# Side-chain replacements in an antibody Fv modelled against a Noviherbaspirillum HMA domain

The starting design was an antibody Fv that sat across the helices and adjoining loops of an HMA domain-containing protein from Noviherbaspirillum.

Target: MQTETLKINGMSSDACGENVKRALESLDGVASASVSVSCNKAVVQFDEQRLARPQLVAAIKQAGYGVVGVRAIDLSGSGGGSCCGGGCG

Starting design: VH: EVKLVESGGDLVKPGGSLKLSCAASGFTFRFYRMSWVRQTPDKRLEWVATIQAILSITYYPDSVKGRFTISRDNAKNTLYLQMSSLKSEDTAMYYCARDMGGPYYAMDYWGQGTTVTVSS VL: DIELTQSPSSLTVTAGEKVTMSCKSSQSLYSSSFKKDYLTWYQQKPGQPPKLLIYWASTRHSGVPDRFTGSGSGRDFTLTISSVQAEDLAVYYCQNEYRNSYTFGAGTKLELK

Predicted complex (target, then binder):
């Protein structure tokens, strides 16, 4: 069982978040999906013997939303930059 | 209300082809894994095909692999089963089922079925 | 390939009796990832499609009466009906999932006197 955090573009409402959650949960091997519209994130717990990150990304894209990759340039920001840690609401 | 209505069952000769349809309503079709299950005259149930929701990956038992093709049209809320090289052993009632998928792997709604008879 | 063996093949009982039927698997159906057994029970009444009763060996589907209880783990599973009613006349099937394939048992036919 692994946990993956995905940054998501294009979620503008709670309805968008529910669609992303349902798309992720429709994958065989997803145990849970937690989607924050305000933080533009999804946190997915899944069986790595049935799924991998590429399938999670594909499901979000198929649902009509973008997935932002982590780049080395993006990692050079200030430490502790998670928006869900206390300010997401 | 979840509703599944199969159609297209017929009498066909061995070696023939037939396409079954399943019209779905009452739920968001594109988010559900869908399966075909058949019931032979001796009342045994046999899984025939599955198609995943979002990624549309398909699975078949060896008994029909290469002869049957499951597909879906999410814009029309319709599931299909294309059958070819039909044999007398394929004679059955064919059910369309909504599949809960992982981690459940249970079929929570079934249609009324459509009958396929393969006979010379 | 997994085999599911249901026993008995048929039962004849009086309304109000407790009924127990068995489904045995050739291999363990337990998933360590989800900590659940992938064993499902269906009810099929005469002239009707199958209906989902129980999934994960022991979890009742929505709307299923409390008299239906699933139990067991690993390879040995049981469906119990605590007080059989006339409407329970049906064939009961178990089903598993293994590597994206489904297998059904041959069924147990329940008849009432």
């Amino acid at each position: 069982m692994q946990t993956e955090t995905l940054k998501i573009n294009g979620m503008s409402s709670d309805a968008c978040g529910e669609n992303v959650k349902r798309a992720l949960e429709s994958l065989d091997g997803v145990a849970s999906a937690s989607v924050s519209v305000s933080c533009n994130k999804a946190v997915v717990q899944f069986d790595e013997q049935r799924l991998a990150r590429p399938q999670l990304v594909a499901a979000i894209k198929q649902a009509g939303y973008g997935v932002v990759g982590v780049r080395a340039i993006d990692l050079s920001g200030s430490g502790g930059g998670s928006c869900c840690g206390g300010g997401c609401g | 209300e979840v509703k599944l209505v199969e159609s297209g069952g017929d009498l066909v000769k061995p070696g023939g082809s037939l396409k079954l349809s399943c019209a779905a309503s009452g739920f968001t079709f594109r988010f559900y894994r869908m399966s075909w299950v058949r019931q032979t005259p001796d009342k045994r149930l046999e899984w025939v095909a599955t198609i995943q929701a979002i990624l549309s990956i398909t699975y078949y038992p060896d008994s029909v692999k290469g002869r049957f093709t499951i597909s879906r049209d999410n814009a029309k809320n319709t599931l299909y089963l294309q059958m070819s090289s039909l044999k007398s052993e394929d004679t059955a009632m064919y059910y369309c089922a909504r599949d809960m998928g992982g981690p459940y792997y249970a079929m929570d709604y079934w249609g009324q079925g459509t009958t396929v008879t393969v006979s010379s | 390939d997994i085999e599911l063996t249901q026993s008995p093949s048929s039962l004849t009982v009086t309304a109000g009796e407790k009924v127990t039927m068995s489904c045995k698997s050739s291999q363990s159906l337990y998933s360590s990832s989800f900590k659940k057994d992938y064993l499902t029970w269906y009810q099929q009444k005469p002239g009707q499609p199958p209906k989902l009763l129980i999934y994960w060996a022991s979890t009742r589907h929505s709307g299923v009466p409390d008299r239906f209880t699933g139990s067991g783990s690993g390879r040995d599973f049981t469906l119990t009906i605590s007080s059989v009613q006339a409407e329970d006349l049906a064939v009961y099937y178990c089903q598993n999932e293994y590597r994206n394939s489904y297998t059904f048992g041959a069924g147990t036919k329940l008849e009432l006197k």

Residues are numbered sequentially along each chain, not by an antibody scheme. Every structure, gain and loss described here was computed rather than measured.

Heavy Thr28 and Phe31 met the target helix bearing Arg22 and Ala23, while heavy Ile54 and Leu55 reached the one running through Gln55 to Gln62. Heavy Arg33, Gln52, Gly102 and Tyr105 surrounded target Asp28. Light Ser33 and Phe34 contacted target Asp47, and light Glu97 formed a salt bridge with target Arg50.

Each step modified the reference, the best design so far, and only improvements were carried forward.

## Light Ser33Pro

The predicted effect of light Ser33Pro was reduced target engagement. This CDR-L1 serine had hydrogen-bonded to target Asp47, whereas proline, lacking a donor, only grazed it. The salt bridge from heavy Arg33 to target Asp28 also disappeared.

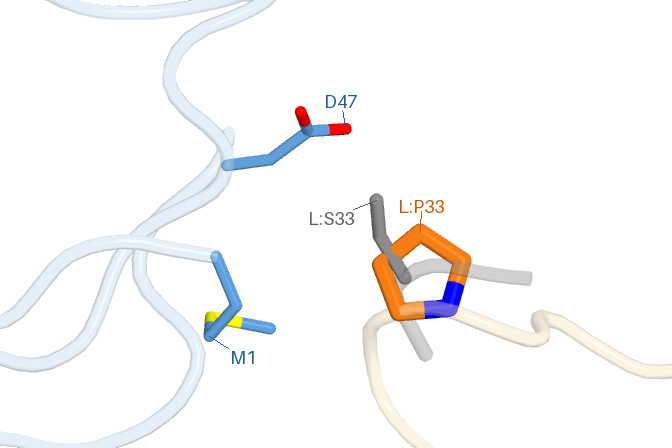
Light Ser33Pro near target Met1 and Asp47, with the old side chain gray, the new one orange and target residues blue. Throughout, dashed lines are the polar contacts of just the one model drawn; the discussion ignores those that don't recur across predictions.

## Heavy Tyr105His

Heavy Tyr105His was predicted to be affinity-reducing. The CDR-H3 tyrosine had packed against target Asp28 and Arg50 and hydrogen-bonded to the latter. The smaller histidine found no lasting contact, and the Fv shifted, breaking the bonds from heavy Arg33 and Gln52 to Asp28.

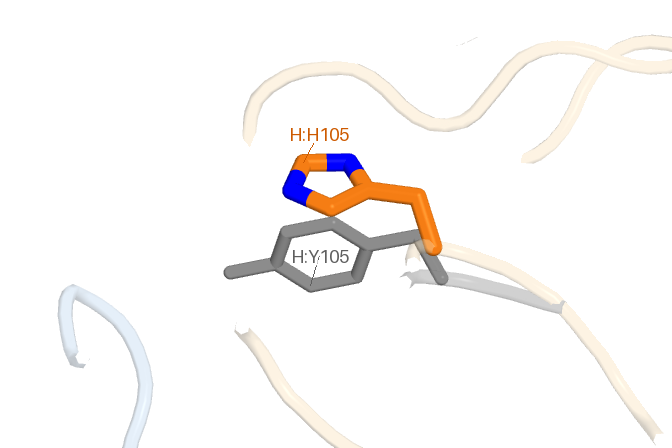
Heavy Tyr105His, with the old binder overlaid on the new pose and no target residue close enough to draw.

## Heavy Ile54Trp

Introduced into the reference, heavy Ile54Trp loosened predicted binding. The CDR-H2 isoleucine had lain against target Ala23, Ala59 and Gln62. Tryptophan exchanged Ala59 for Ala63, perhaps because its broad ring fitted less well between the helices.

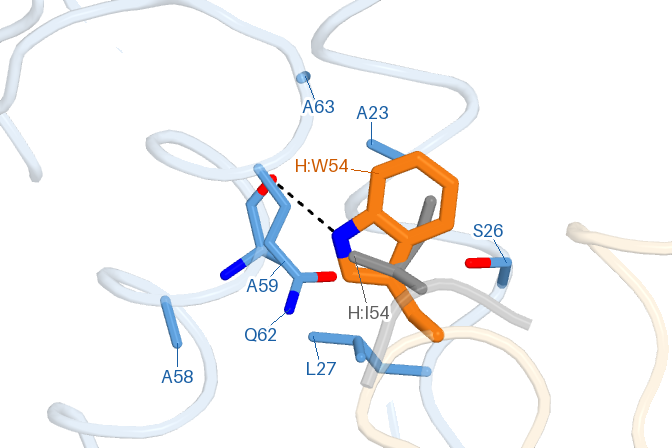
Heavy Ile54Trp among target Ala23, Ala59, Gln62 and Ala63.

## Heavy Arg33Gly

With heavy Arg33Gly, the modelled hold on the target loosened sharply. No reliable pose remained. Glycine removed the CDR-H1 salt bridge and packing with target Asp28, suggesting that this charge pair helped anchor the Fv.

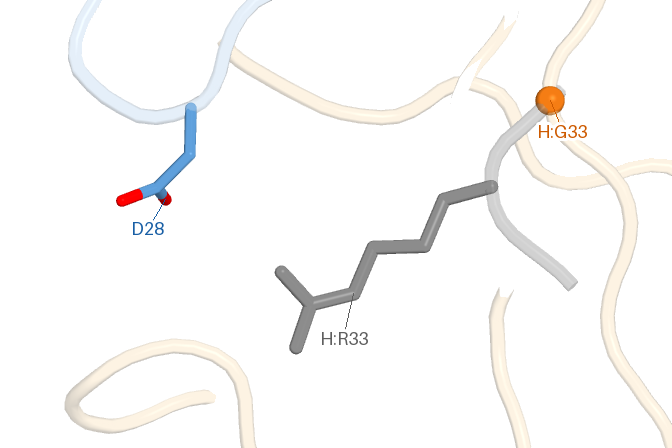
Heavy Arg33Gly beside target Asp28.

## Heavy Ala53Tyr + Tyr105Gln

Heavy Ala53Tyr + Tyr105Gln was expected to compromise binding. In CDR-H2, alanine had only brushed target Ser26, whereas tyrosine packed against target Ala23 and Ala63 and hydrogen-bonded to the Ala63 backbone. However, heavy Gln105 made no stable contact, the pose moved, and heavy Arg33 lost its salt bridge. Neither replacement was tested alone.

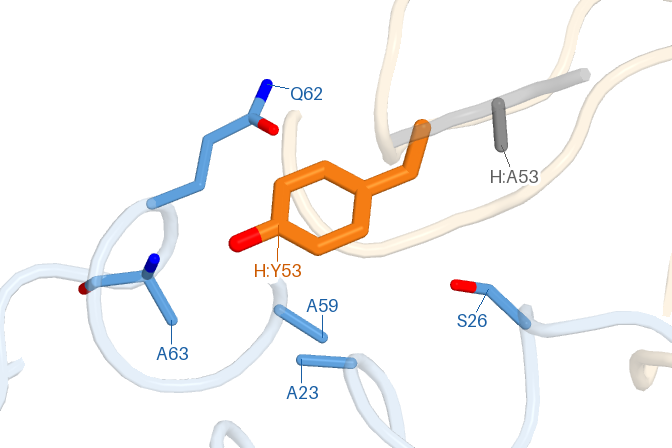
Heavy Ala53Tyr near target Ala23, Ser26 and Ala63.

## Heavy Arg30Phe + Gly102Arg

Carrying heavy Arg30Phe + Gly102Arg, the Fv was predicted to be a far weaker binder. It could not be placed with confidence. Heavy Arg30 had scarcely reached target Asn19, while the Gly102 backbone had hydrogen-bonded to target Asp28. Crowding there was plausible, although this pair could not establish it.

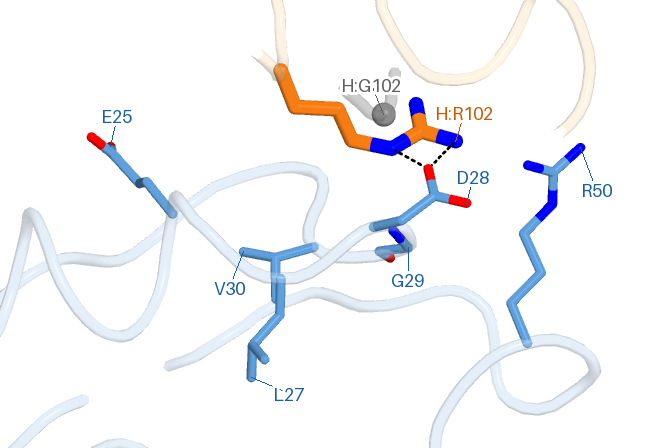
Heavy Gly102Arg near target Asp28, Gly29 and Arg50.

## Heavy Leu55Thr + Tyr105Leu

Under heavy Leu55Thr + Tyr105Leu, computed engagement fell steeply. The pose became uncertain. Threonine shortened the side chain that had covered target Leu27, Gln55 and Ala58, and leucine removed the ring beside target Asp28 and Arg50. Either loss could have been responsible.

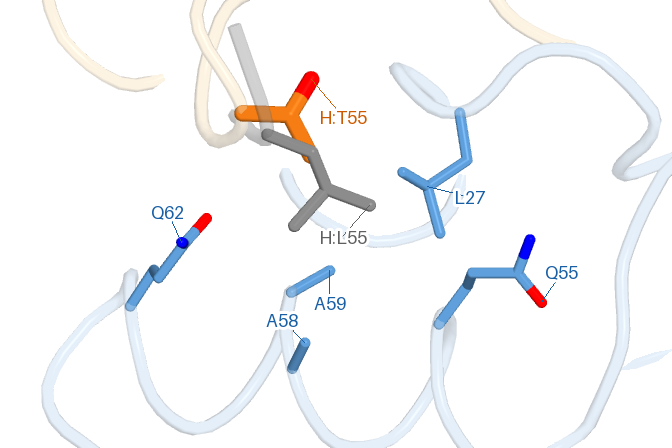
Heavy Leu55Thr near target Leu27, Gln55 and Ala58.

## Heavy Tyr105Phe

Heavy Tyr105Phe was predicted to be affinity-enhancing and became the reference. Phenylalanine gave up the hydrogen bond to target Arg50 but still packed against it and Asp28. The ring thus appeared to matter more than the hydroxyl, although the contacts did not explain the gain.

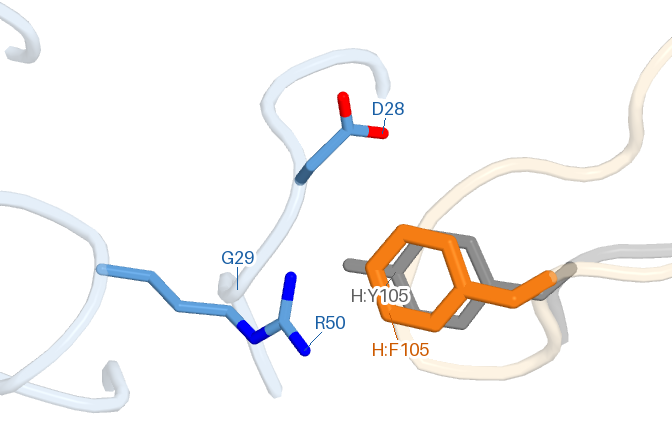
Heavy Tyr105Phe beside target Asp28, Gly29 and Arg50.

## Light Ser33Tyr

Engineered into the reference, light Ser33Tyr greatly loosened predicted binding. No dependable pose emerged. Tyrosine retained a hydroxyl but carried it much farther out. Together with the proline result, this suggested that target Asp47 suited a small donor close to the backbone.

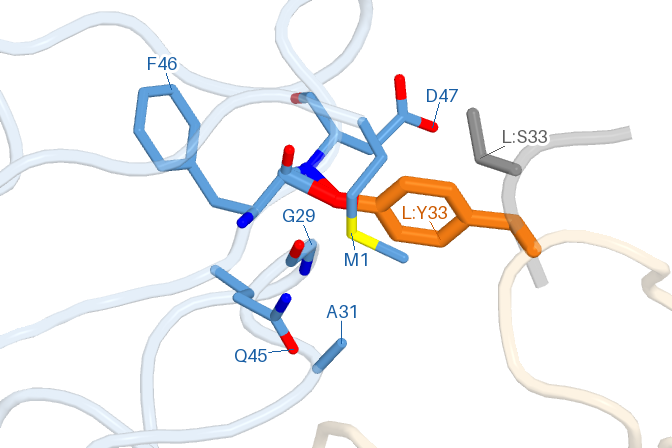
Light Ser33Tyr near target Met1, Phe46 and Asp47.

## Light Asn100Ala

With light Asn100Ala, the predicted hold was essentially unchanged. Both side chains at this CDR-L3 position merely skirted target Arg50, so there was apparently little to lose. Asparagine was retained.

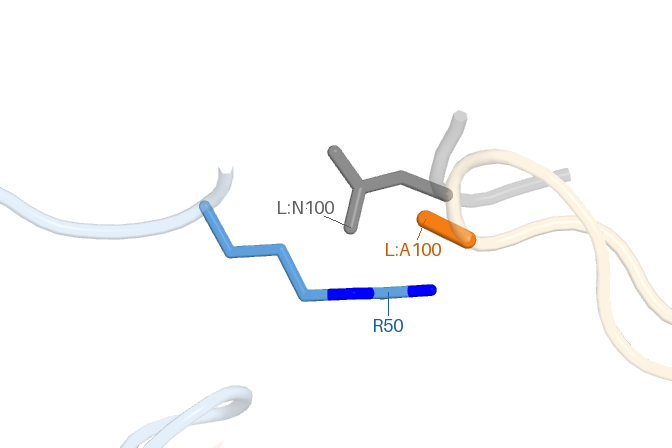
Light Asn100Ala near target Arg50.

## Heavy Gly102Gln

Heavy Gly102Gln was expected to compromise binding severely. The model found no convincing pose. Glycine had brought the CDR-H3 backbone within hydrogen-bonding distance of target Asp28, an approach that a side chain might obstruct.

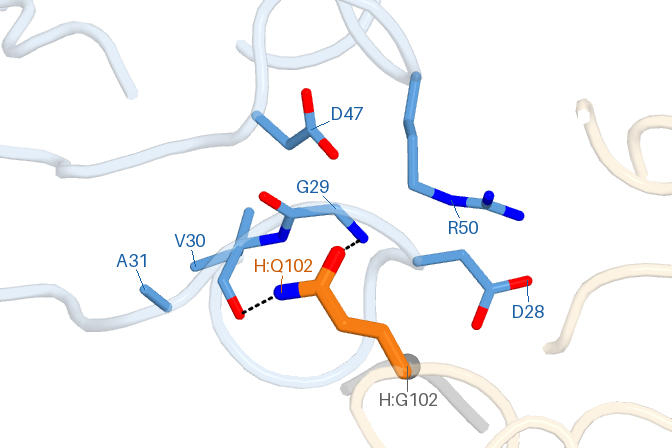
Heavy Gly102Gln near target Asp28, Gly29 and Val30.

## Heavy Gly102Leu

Bearing heavy Gly102Leu, the Fv was again a far weaker predicted binder. Its placement was unresolved. Polar and nonpolar side chains had now fared alike, implicating limited space beside target Asp28 or a backbone conformation requiring glycine.

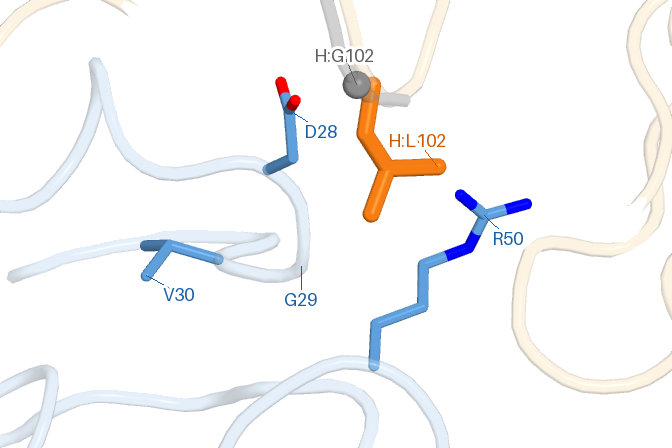
Heavy Gly102Leu near target Asp28, Gly29 and Arg50.

## Heavy Ala53His + Phe105Gln

The computed effect of heavy Ala53His + Phe105Gln was greatly reduced engagement. Histidine packed against target Ala23, Ser26 and Leu27 and hydrogen-bonded to the Ala23 backbone, but glutamine retained only a glancing contact with target Arg50. The Fv shifted, and heavy Arg33 and Gln52 lost their bonds to target Asp28. As in the earlier pairing, new helix contacts apparently did not offset losses at this loop.

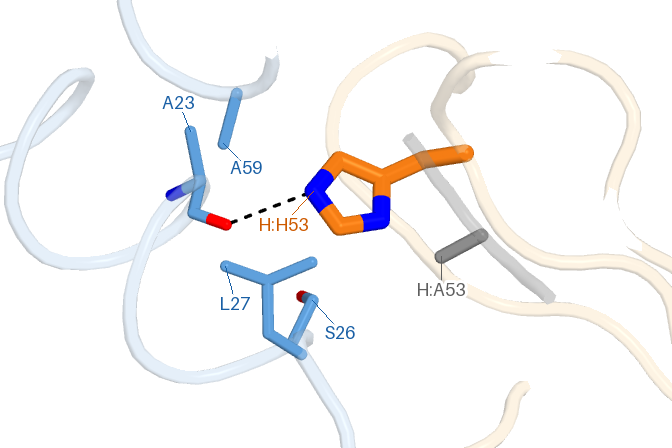
Heavy Ala53His beside target Ala23, Ser26 and Leu27.

## Heavy Gln52Arg

Heavy Gln52Arg was predicted to be strongly affinity-reducing. No credible pose was obtained. The CDR-H2 glutamine had hydrogen-bonded to target Asp28. Arginine offered a complementary charge, but may have been too long for a site already occupied by heavy Arg33.

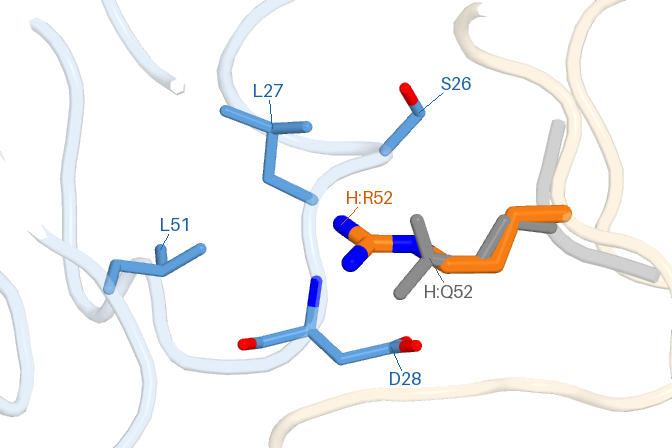
Heavy Gln52Arg overlaid on the earlier pose, near target Ser26, Leu27 and Asp28.

## Heavy Gly101Lys

Placed in the reference, heavy Gly101Lys tightened predicted binding and was kept. This CDR-H3 glycine had lightly touched target Asp28, whereas lysine lay near the like-charged target Arg22, which did not explain a gain. Adjustments elsewhere may have contributed: the heavy Phe31 backbone hydrogen-bonded to target Ser26 and heavy Gln52 packed against Asp28, although heavy Gly102 lost its hydrogen bond.

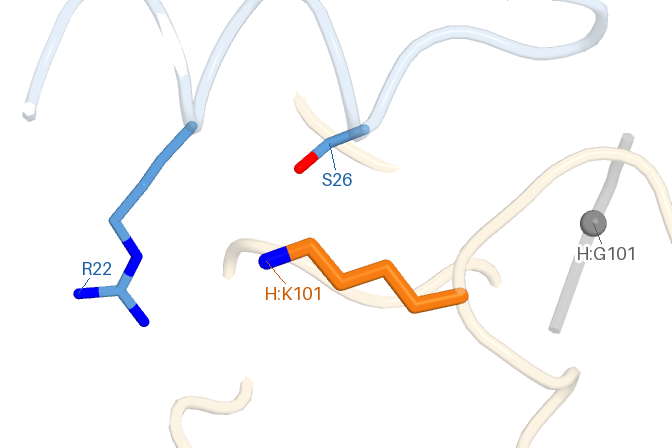
Heavy Gly101Lys near target Arg22 and Ser26, with the old binder overlaid on the new pose.

## Heavy Phe31Arg

With heavy Phe31Arg, the modelled hold weakened drastically. The pose was no longer well defined. The CDR-H1 ring had covered target Arg22, Ala23 and Ser26. Arginine probably sacrificed that packing while adding positive charge beside target Arg22 and heavy Lys101.

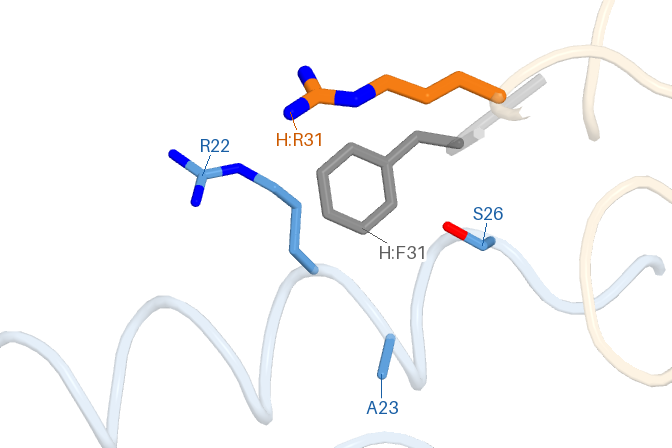
Heavy Phe31Arg beside target Arg22, Ala23 and Ser26.

## Heavy Lys101Gly + light Ser31Ile

Heavy Lys101Gly + light Ser31Ile was expected to impair binding heavily. No trustworthy pose resulted. The reversion surrendered the lysine's gain, but heavy Gly101 had supported a pose before. Suspicion therefore fell on isoleucine, a bulkier, nonpolar substitute for a CDR-L1 serine at the edge of target Asp47.

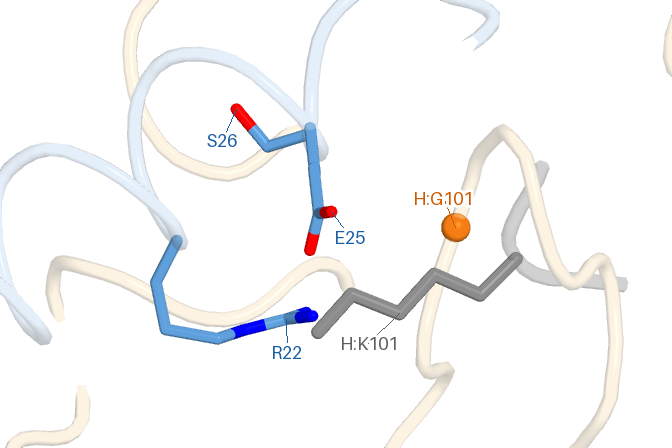
Heavy Lys101Gly near target Arg22, Glu25 and Ser26.

## Heavy Phe105His + light Phe34Trp

Carrying heavy Phe105His + light Phe34Trp, the Fv was a stronger predicted binder and became the reference. Histidine hydrogen-bonded to target Asp28 and Arg50 while still packing against Arg50. Tryptophan preserved the CDR-L1 packing on target Met1, Gly29, Ala31 and Asp47 and added a hydrogen bond to Asp47. Light Asn100 took over from heavy Gln52 in bonding to target Asp28. Neither replacement could be credited alone, and histidine's earlier poor showing suggested a dependence on context.

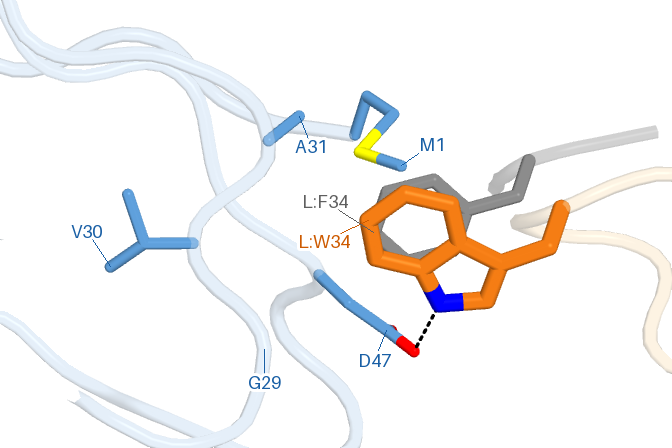
Light Phe34Trp among target Met1, Gly29, Ala31 and Asp47.

## Final design and target preferences

The best design differed from the start by heavy Gly101Lys + heavy Tyr105His + light Phe34Trp. Its predicted binding was far better, and its interface was modelled with confidence.

Final design: VH: EVKLVESGGDLVKPGGSLKLSCAASGFTFRFYRMSWVRQTPDKRLEWVATIQAILSITYYPDSVKGRFTISRDNAKNTLYLQMSSLKSEDTAMYYCARDMKGPYHAMDYWGQGTTVTVSS VL: DIELTQSPSSLTVTAGEKVTMSCKSSQSLYSSSWKKDYLTWYQQKPGQPPKLLIYWASTRHSGVPDRFTGSGSGRDFTLTISSVQAEDLAVYYCQNEYRNSYTFGAGTKLELK

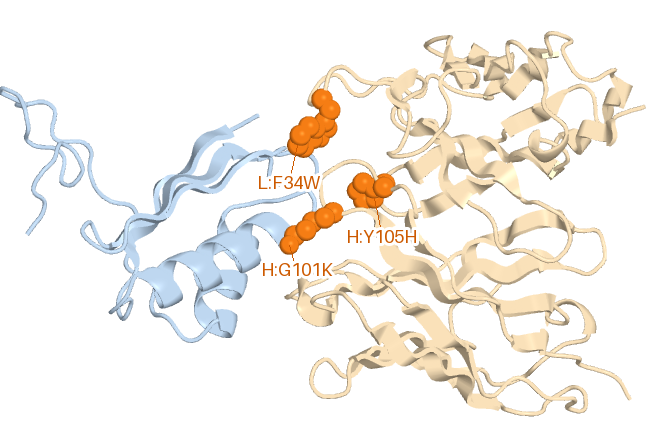
The final complex, with the target pale blue, the binder pale orange and the changed side chains as orange spheres.

The predictions favored an interface centered on target Asp28 and Arg50, with salt bridges from heavy Arg33 and light Glu97, respectively, and a ring at heavy 105. Phenylalanine served there, as did histidine alongside heavy Lys101 and light Trp34. The target helices suited an aromatic residue at heavy 31 and aliphatic ones at heavy 54 and 55. Target Asp47 suited a small donor at light 33 and an aromatic neighbor at light 34. Lysine was favored at heavy 101, for unclear reasons.

The predictions argued against replacing heavy Gly102, adding bulk at heavy 52, heavy 54 or light 33, and introducing arginine at heavy 31. Every variant that removed the ring at heavy 105 or lost the salt bridge to target Asp28 was predicted to bind less well, whatever contacts it gained elsewhere.